Side-chain swaps in a minibinder against an Acetobacter cupin

A loop phenylalanine, surrounded by binder leucines in the starting model, marked the site on the target, a cupin 2 barrel domain protein from Acetobacter. All structures and effects on binding described here were computed, not measured.

Target sequence: MLHYNLEQVAATLSVLHLNQQTDDFASKSMTTLFAFGQHNIGMVRFEGSTPWEEHPHDEFLLVVEGQTTVVLKKDEEELTLVGKKGDVLFVPGGSWHRQETQGPVALLYITDKSGTQHTAKTPA

Starting minibinder, 66 residues: MTREEKIKELLSKLSPKNRKRAEKVLKLLSSKDPDKKYAGIEISQEVFANMNPEEQEVFEELLKLQ

Co-folded model of the target and the binder:
């Protein structure tokens, strides 16, 4: 499949509600679209507050639906940004970040194939 | 074939290493804890990226069966 409408893909995803416990299986809130070079491209749909996380590699986010507030921390500096539909959010590797949504948000993500994993910890 | 039998069959098509990784992701994605669900989404990206195309199709089918 070489053609995607991102809003149509987002509409197929369930909203993962991050501020409550549910029996839902979370894979219904995400999908992989394709690989490009050393990167994986996919989509996720959620609402609420994400945990703090840090990735060793850069991450690219495109807001497809809704609005999210992103807090970035690096080297004791903090930046807060509001991402709206059509905005790109670039998260440098080694930055701590979290999101707080205003209703459901759908994001296209681009991450490195070598993984984005790290131990989820609260920044100091 | 039952859903559970199909899941077991699909898992058997993965290498032992990727089977363990897939099982971890499935457990996280099914957790009632939203932080574990979110971690499951992130770890699934790494697991998928480390699979060959045949295993990637198996993993996607596993996710759809849940």
């Amino acid at each position: 499949m070489l053609h995607y409408n991102l809003e149509q893909v987002a509409a197929t995803l369930s909203v993962l509600h991050l501020n409550q416990q549910t029996d839902d299986f979370a894979s219904k809130s995400m999908t992989t679209l394709f690989a490009f070079g050393q990167h994986n491209i996919g989509m996720v749909r959620f609402e609420g507050s994400t945990p703090w996380e840090e990735h060793p590699h850069d991450e690219f986010l495109l807001v497809v639906e809704g609005q999210t507030t992103v807090v970035l921390k690096k080297d004791e500096e903090e930046l807060t940004l509001v991402g709206k539909k059509g905005d790109v959010l670039f998260v440098p590797g080694g930055s701590w970040h979290r999101q707080e949504t205003q209703g459901p948000v759908a994001l296209l993500y681009i991450t490195d194939k070598s993984g984005t994993q790290h131990t989820a910890k609260t920044p100091a | 074939m039952t859903r559970e039998e199909k899941i077991k069959e699909l898992l058997s098509k993965l290498s032992p290493k990727n089977r363990k990784r897939a099982e971890k992701v499935l457990k996280l994605l099914s957790s009632k804890d939203p932080d574990k669900k979110y971690a499951g989404i992130e770890i699934s990206q790494e697991v998928f990226a480390n699979m060959n195309p045949e295993e990637q199709e198996v993993f996607e089918e596993l996710l759809k069966l849940q």

The binder's L26, L29, S30, L63 and Q66 gathered around that phenylalanine, F25. Its third helix crossed the rest of the site, with P34 and K37 against the target loop beginning at L16, and I41, Q45 and F48 on the target's strands. Each trial swapped binder residues in the working design, the best variant up to that point, and was compared with it.

Trial 1 combined L29M and E46A, and the modelled interface improved. Methionine kept the leucine's packing on target F25 and A26 and its backbone hydrogen bond to A26, but met S27 instead of M30. Alanine only grazed target G115 and T116, whereas glutamate had rested on G115 and Q117. Shedding a charge with no evident partner may have helped, although neither swap was tested alone. Both were carried forward.

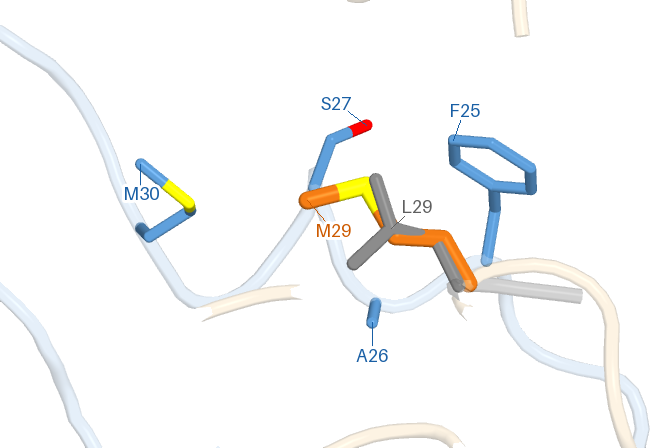
L29M, with the old side chain in gray, the new one in orange, and target F25, A26, S27 and M30 in blue. Dashes in these pictures mark polar contacts in a single prediction; some don't hold up in repeat predictions, and the text doesn't count them.

In trial 2, Q45M with F48Q sharply decreased predicted affinity. Binder Q45 had lain against target Y109, and F48 against T32 and N40, but the variant could not be placed reliably. Losing the aromatic cover over these strands, the polar group at position 45, or both could have been responsible.

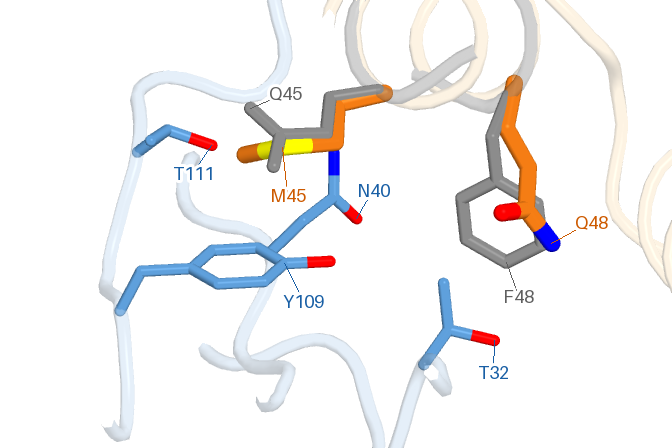
Q45M and F48Q laid onto the working design's pose, beside target T32, N40, Y109 and T111.

Trial 3, S30A and I41K, was predicted to destabilize the complex greatly. Binder S30 had touched target F25, while I41 had sat among A26, M30 and V44. No dependable binding mode emerged, plausibly because burying a charged lysine in that nonpolar patch was costly.

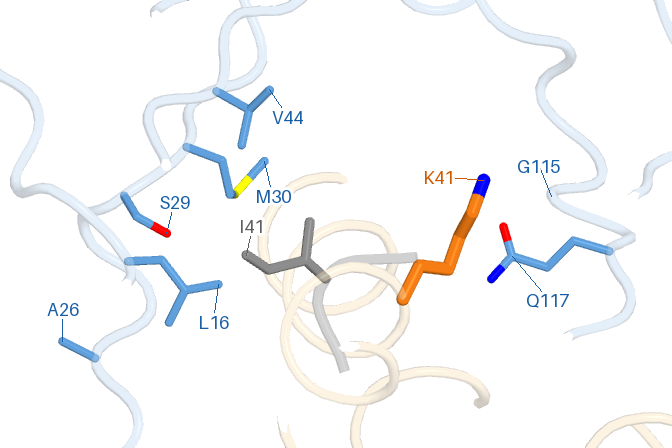
I41K with target residues including A26, M30 and V44.

With L26Y and K37E in trial 4, the modelled interface deteriorated severely, leaving the binder's position uncertain. Binder L26 had contacted target F25. K37 had stretched along target L16 and A26 and hydrogen-bonded to the backbone of T22 and D24. Glutamate cannot donate such bonds and might have been repelled by this acidic loop.

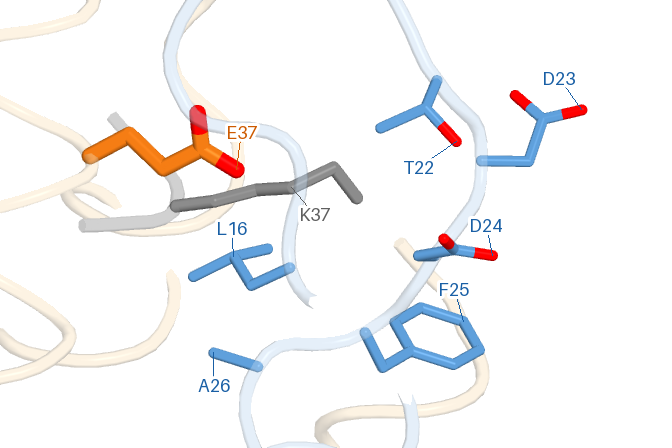
K37E beside target L16, T22, D23, D24 and A26.

Trial 5 paired M29Y with I43L, and predicted affinity decreased steeply. Binder M29 had fitted against target F25, A26 and S27, whereas I43 had no persistent partner. The bulky tyrosine was therefore the likelier cause, though there was no trustworthy model of the variant to confirm it.

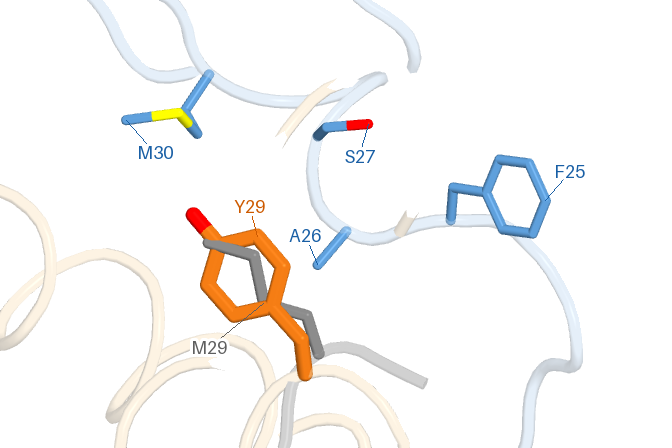
M29Y beside target F25, A26, S27 and M30.

F48Y alone, in trial 6, left predicted affinity essentially unchanged. Either ring lay on target T32 and N40, suggesting that the added hydroxyl was tolerated but contributed little. The working design kept phenylalanine.

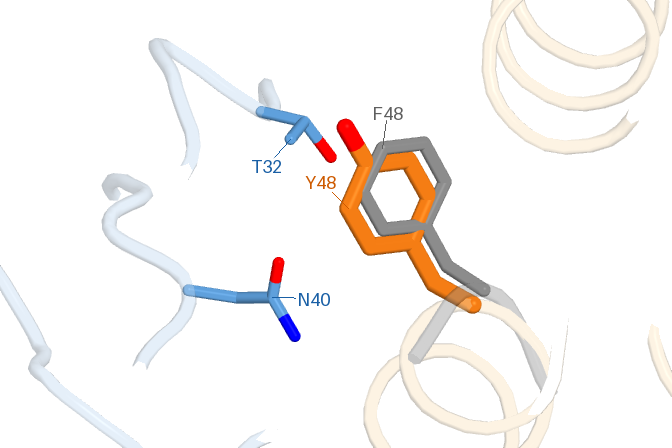
F48Y with target T32 and N40.

Trial 7 introduced P34I and I41V, which were predicted to destabilize the complex strongly. Binder P34 had nestled against target L18, Q20 and Q21, and I41 against A26, M30 and V44. The variant found no convincing placement. Isoleucine may have fitted the loop less well than the compact proline ring, or valine may have underfilled the nonpolar patch.

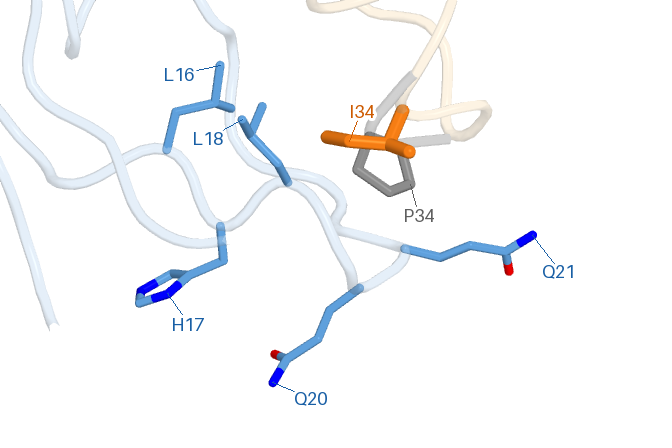
P34I near target L18, Q20 and Q21.

In trial 8, D35I and Q66V greatly improved the modelled interface. Aspartate had only brushed target P51, while isoleucine packed against both L18 and P51, a nonpolar surface that probably suited it better. At position 66, packing on target F25 gave way to a backbone hydrogen bond with A26. The binder also shifted: its K32, K37 and Y38 gained packing on target D23, T22 and F46, respectively, while its L26 and M29 left F25 and M29 lost its backbone bond to A26. The gain could not be assigned to either swap, and both entered the working design.

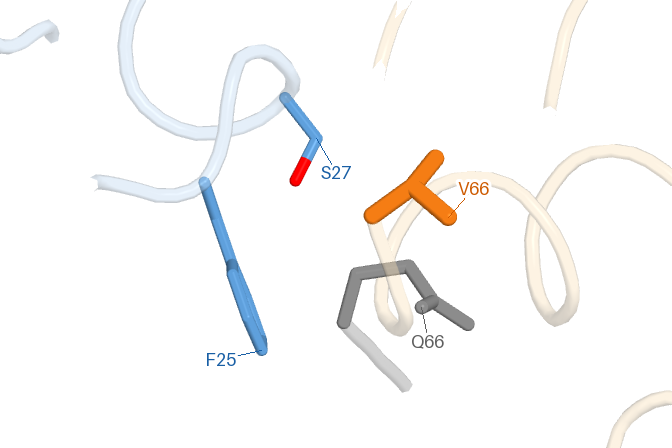
Q66V with target F25 and S27.

Trial 9, Q56L with V66T, brought a large decrease in predicted affinity. Leucine lost the glutamine's faint contact with target A35, and threonine retained the backbone bond to A26. Elsewhere, binder N50 lost a hydrogen bond to the backbone of target K113, while Q45 gained a backbone bond with target N40. These modest changes did not explain so large an effect.

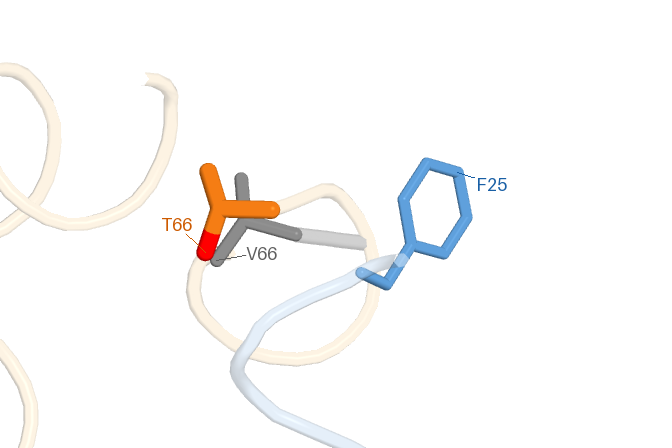
V66T beside target F25.

R3P and K64E, in trial 10, were predicted neither to stabilize nor to destabilize the complex appreciably. Proline gave up the arginine's marginal contact with target F25, and position 64 skimmed F25 and S27 with either charge. Both positions appeared peripheral, and neither swap was kept.

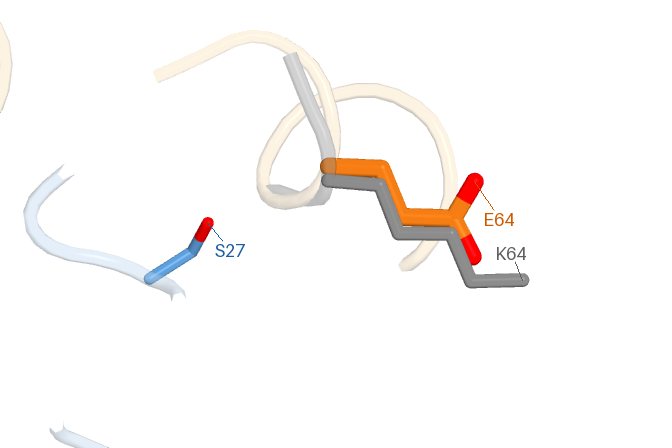
K64E beside target S27.

Trial 11 tested S44M alone, and the modelled interface deteriorated. Serine had scarcely reached target M30, whereas methionine pressed on M30 and T32. The added contact thus brought no benefit, perhaps because the longer side chain crowded the space between helix and strand. Serine stayed.

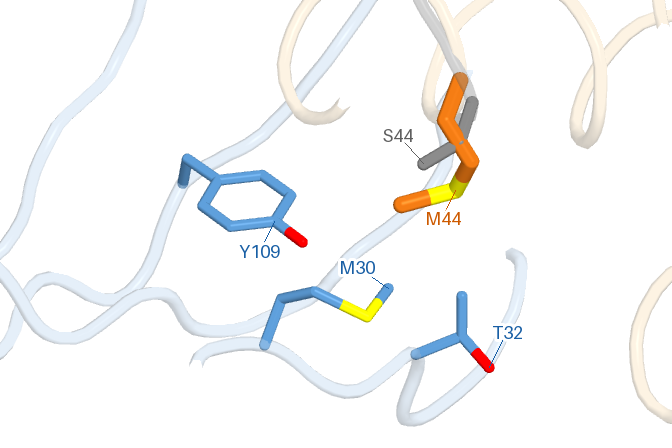
S44M with target M30, T32 and Y109.

Trial 12 tested Q45S alone, and predicted affinity increased. Glutamine had hydrogen-bonded to target N40 and Y109 and packed on Y109. Serine bonded to N40 and T111 and lay against both Y109 and T111, while binder A49 gained contact with target H39. A short hydroxyl side chain may have satisfied this polar patch while letting the helix settle more snugly. The swap was carried forward.

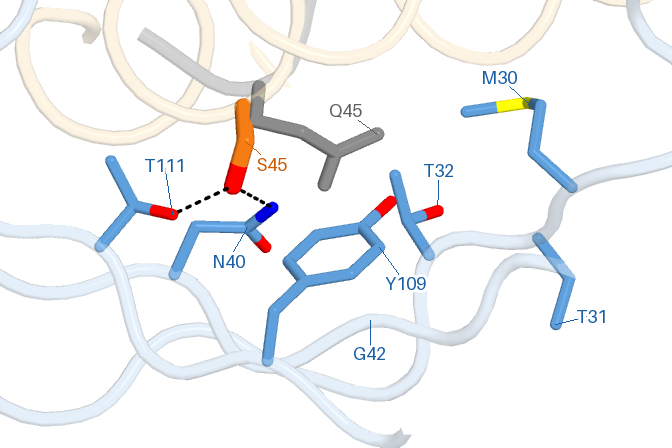
Q45S among target residues including N40, Y109 and T111.

In trial 13, K32Q and K37F were predicted to destabilize the complex severely, and no reliable arrangement remained. Binder K32 had formed a salt bridge with target D23, and K37 a hydrogen bond to the backbone of D24. Removing both positive charges probably weakened the modelled hold on this acidic loop.

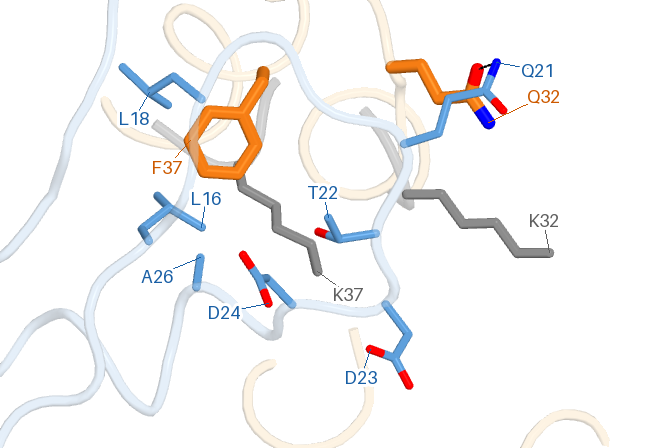
K32Q and K37F near target L16, T22, D23, D24 and A26.

Trial 14 combined P34Y with E42T, and the modelled interface deteriorated drastically. Binder E42 had sat near the like charges of target E53 and E59, so a neutral replacement might have been expected to help. The variant had no well-defined pose, but a plausible cause was tyrosine's bulk where proline had fitted against target L18, Q20 and Q21.

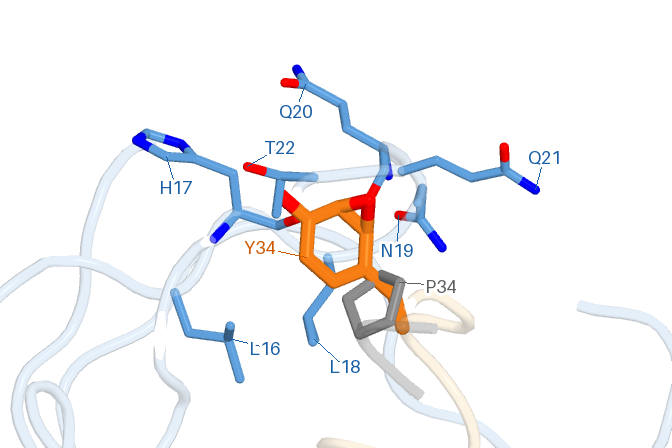
P34Y with the target loop from L16 to T22.

With M29F and K32T in trial 15, predicted affinity decreased. Phenylalanine met target A26, S27 and M30, as methionine had. Threonine preserved the backbone bond with target T22 but lost the packing and salt bridge with D23. Binder P34 also parted from target Q21, and V66 lost its bond to A26. The missing charge pair may have mattered, although the larger ring could also have disturbed the fit.

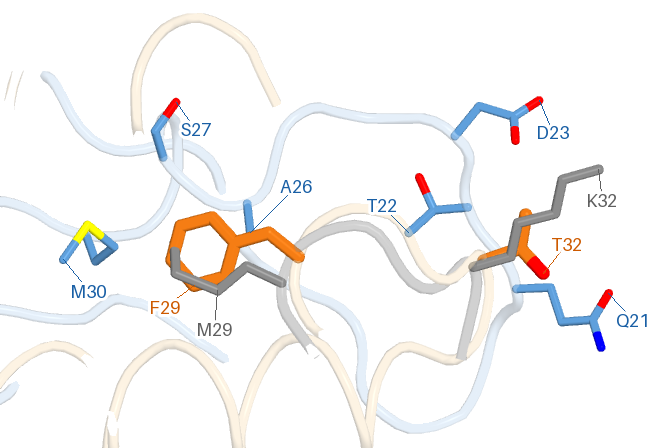
M29F and K32T beside target T22, D23, A26, S27 and M30.

Trial 16, R21T and K37T, was predicted to destabilize the complex. Position 21 lost only a glancing contact with target T116. Threonine at 37 still touched target L16 and A26 but no longer reached T22 or the backbone of D24. Binder K32, P34 and I35 also lost some packing on that loop, suggesting that the long lysine had helped seat its neighbours.

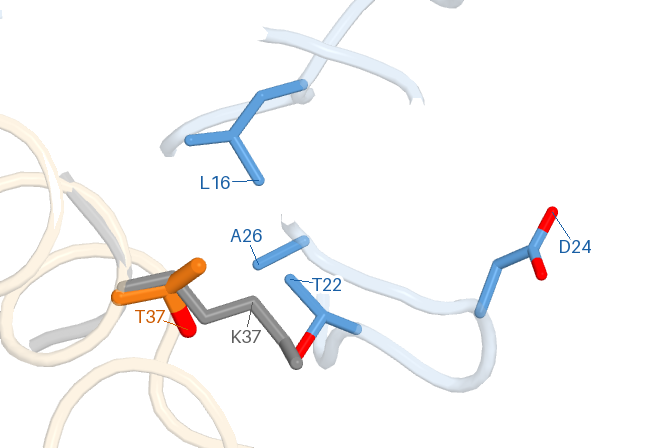
K37T with target L16, T22, D24 and A26.

The best design overall was that of trial 12, carrying L29M, D35I, Q45S, E46A and Q66V. Its interface was modelled with confidence and was much improved over the start.

Final sequence: MTREEKIKELLSKLSPKNRKRAEKVLKLMSSKDPIKKYAGIEISSAVFANMNPEEQEVFEELLKLV

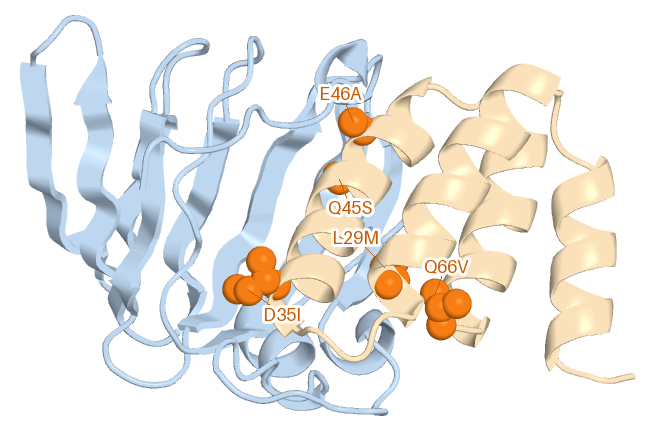
The final complex, with the target in pale blue, the binder in pale orange and side chains differing from the start as orange spheres.

Taken together, the predictions favored a binder whose third helix matched each patch it crossed. At the target's L16 to D24 loop, this meant lysines at binder positions 32 and 37, a compact proline at 34 and a nonpolar isoleucine at 35, with Y38, never varied, packing nearby. Over the strands, it meant isoleucine at 41, a small residue at 44, a short hydrogen-bonding side chain at 45 and either phenylalanine or tyrosine at 48. Binder M29 and V66 near target A26, and binder A46 against target G115 and T116, completed the favored set.

The predictions disfavored variants that replaced either lysine, put a charge or a smaller side chain at 41, added bulk at 34 or 44, placed an aromatic ring at 29 or removed the one at 48. Only positions 44, 45 and 48 were tested singly, so the other preferences remained inferences from paired swaps.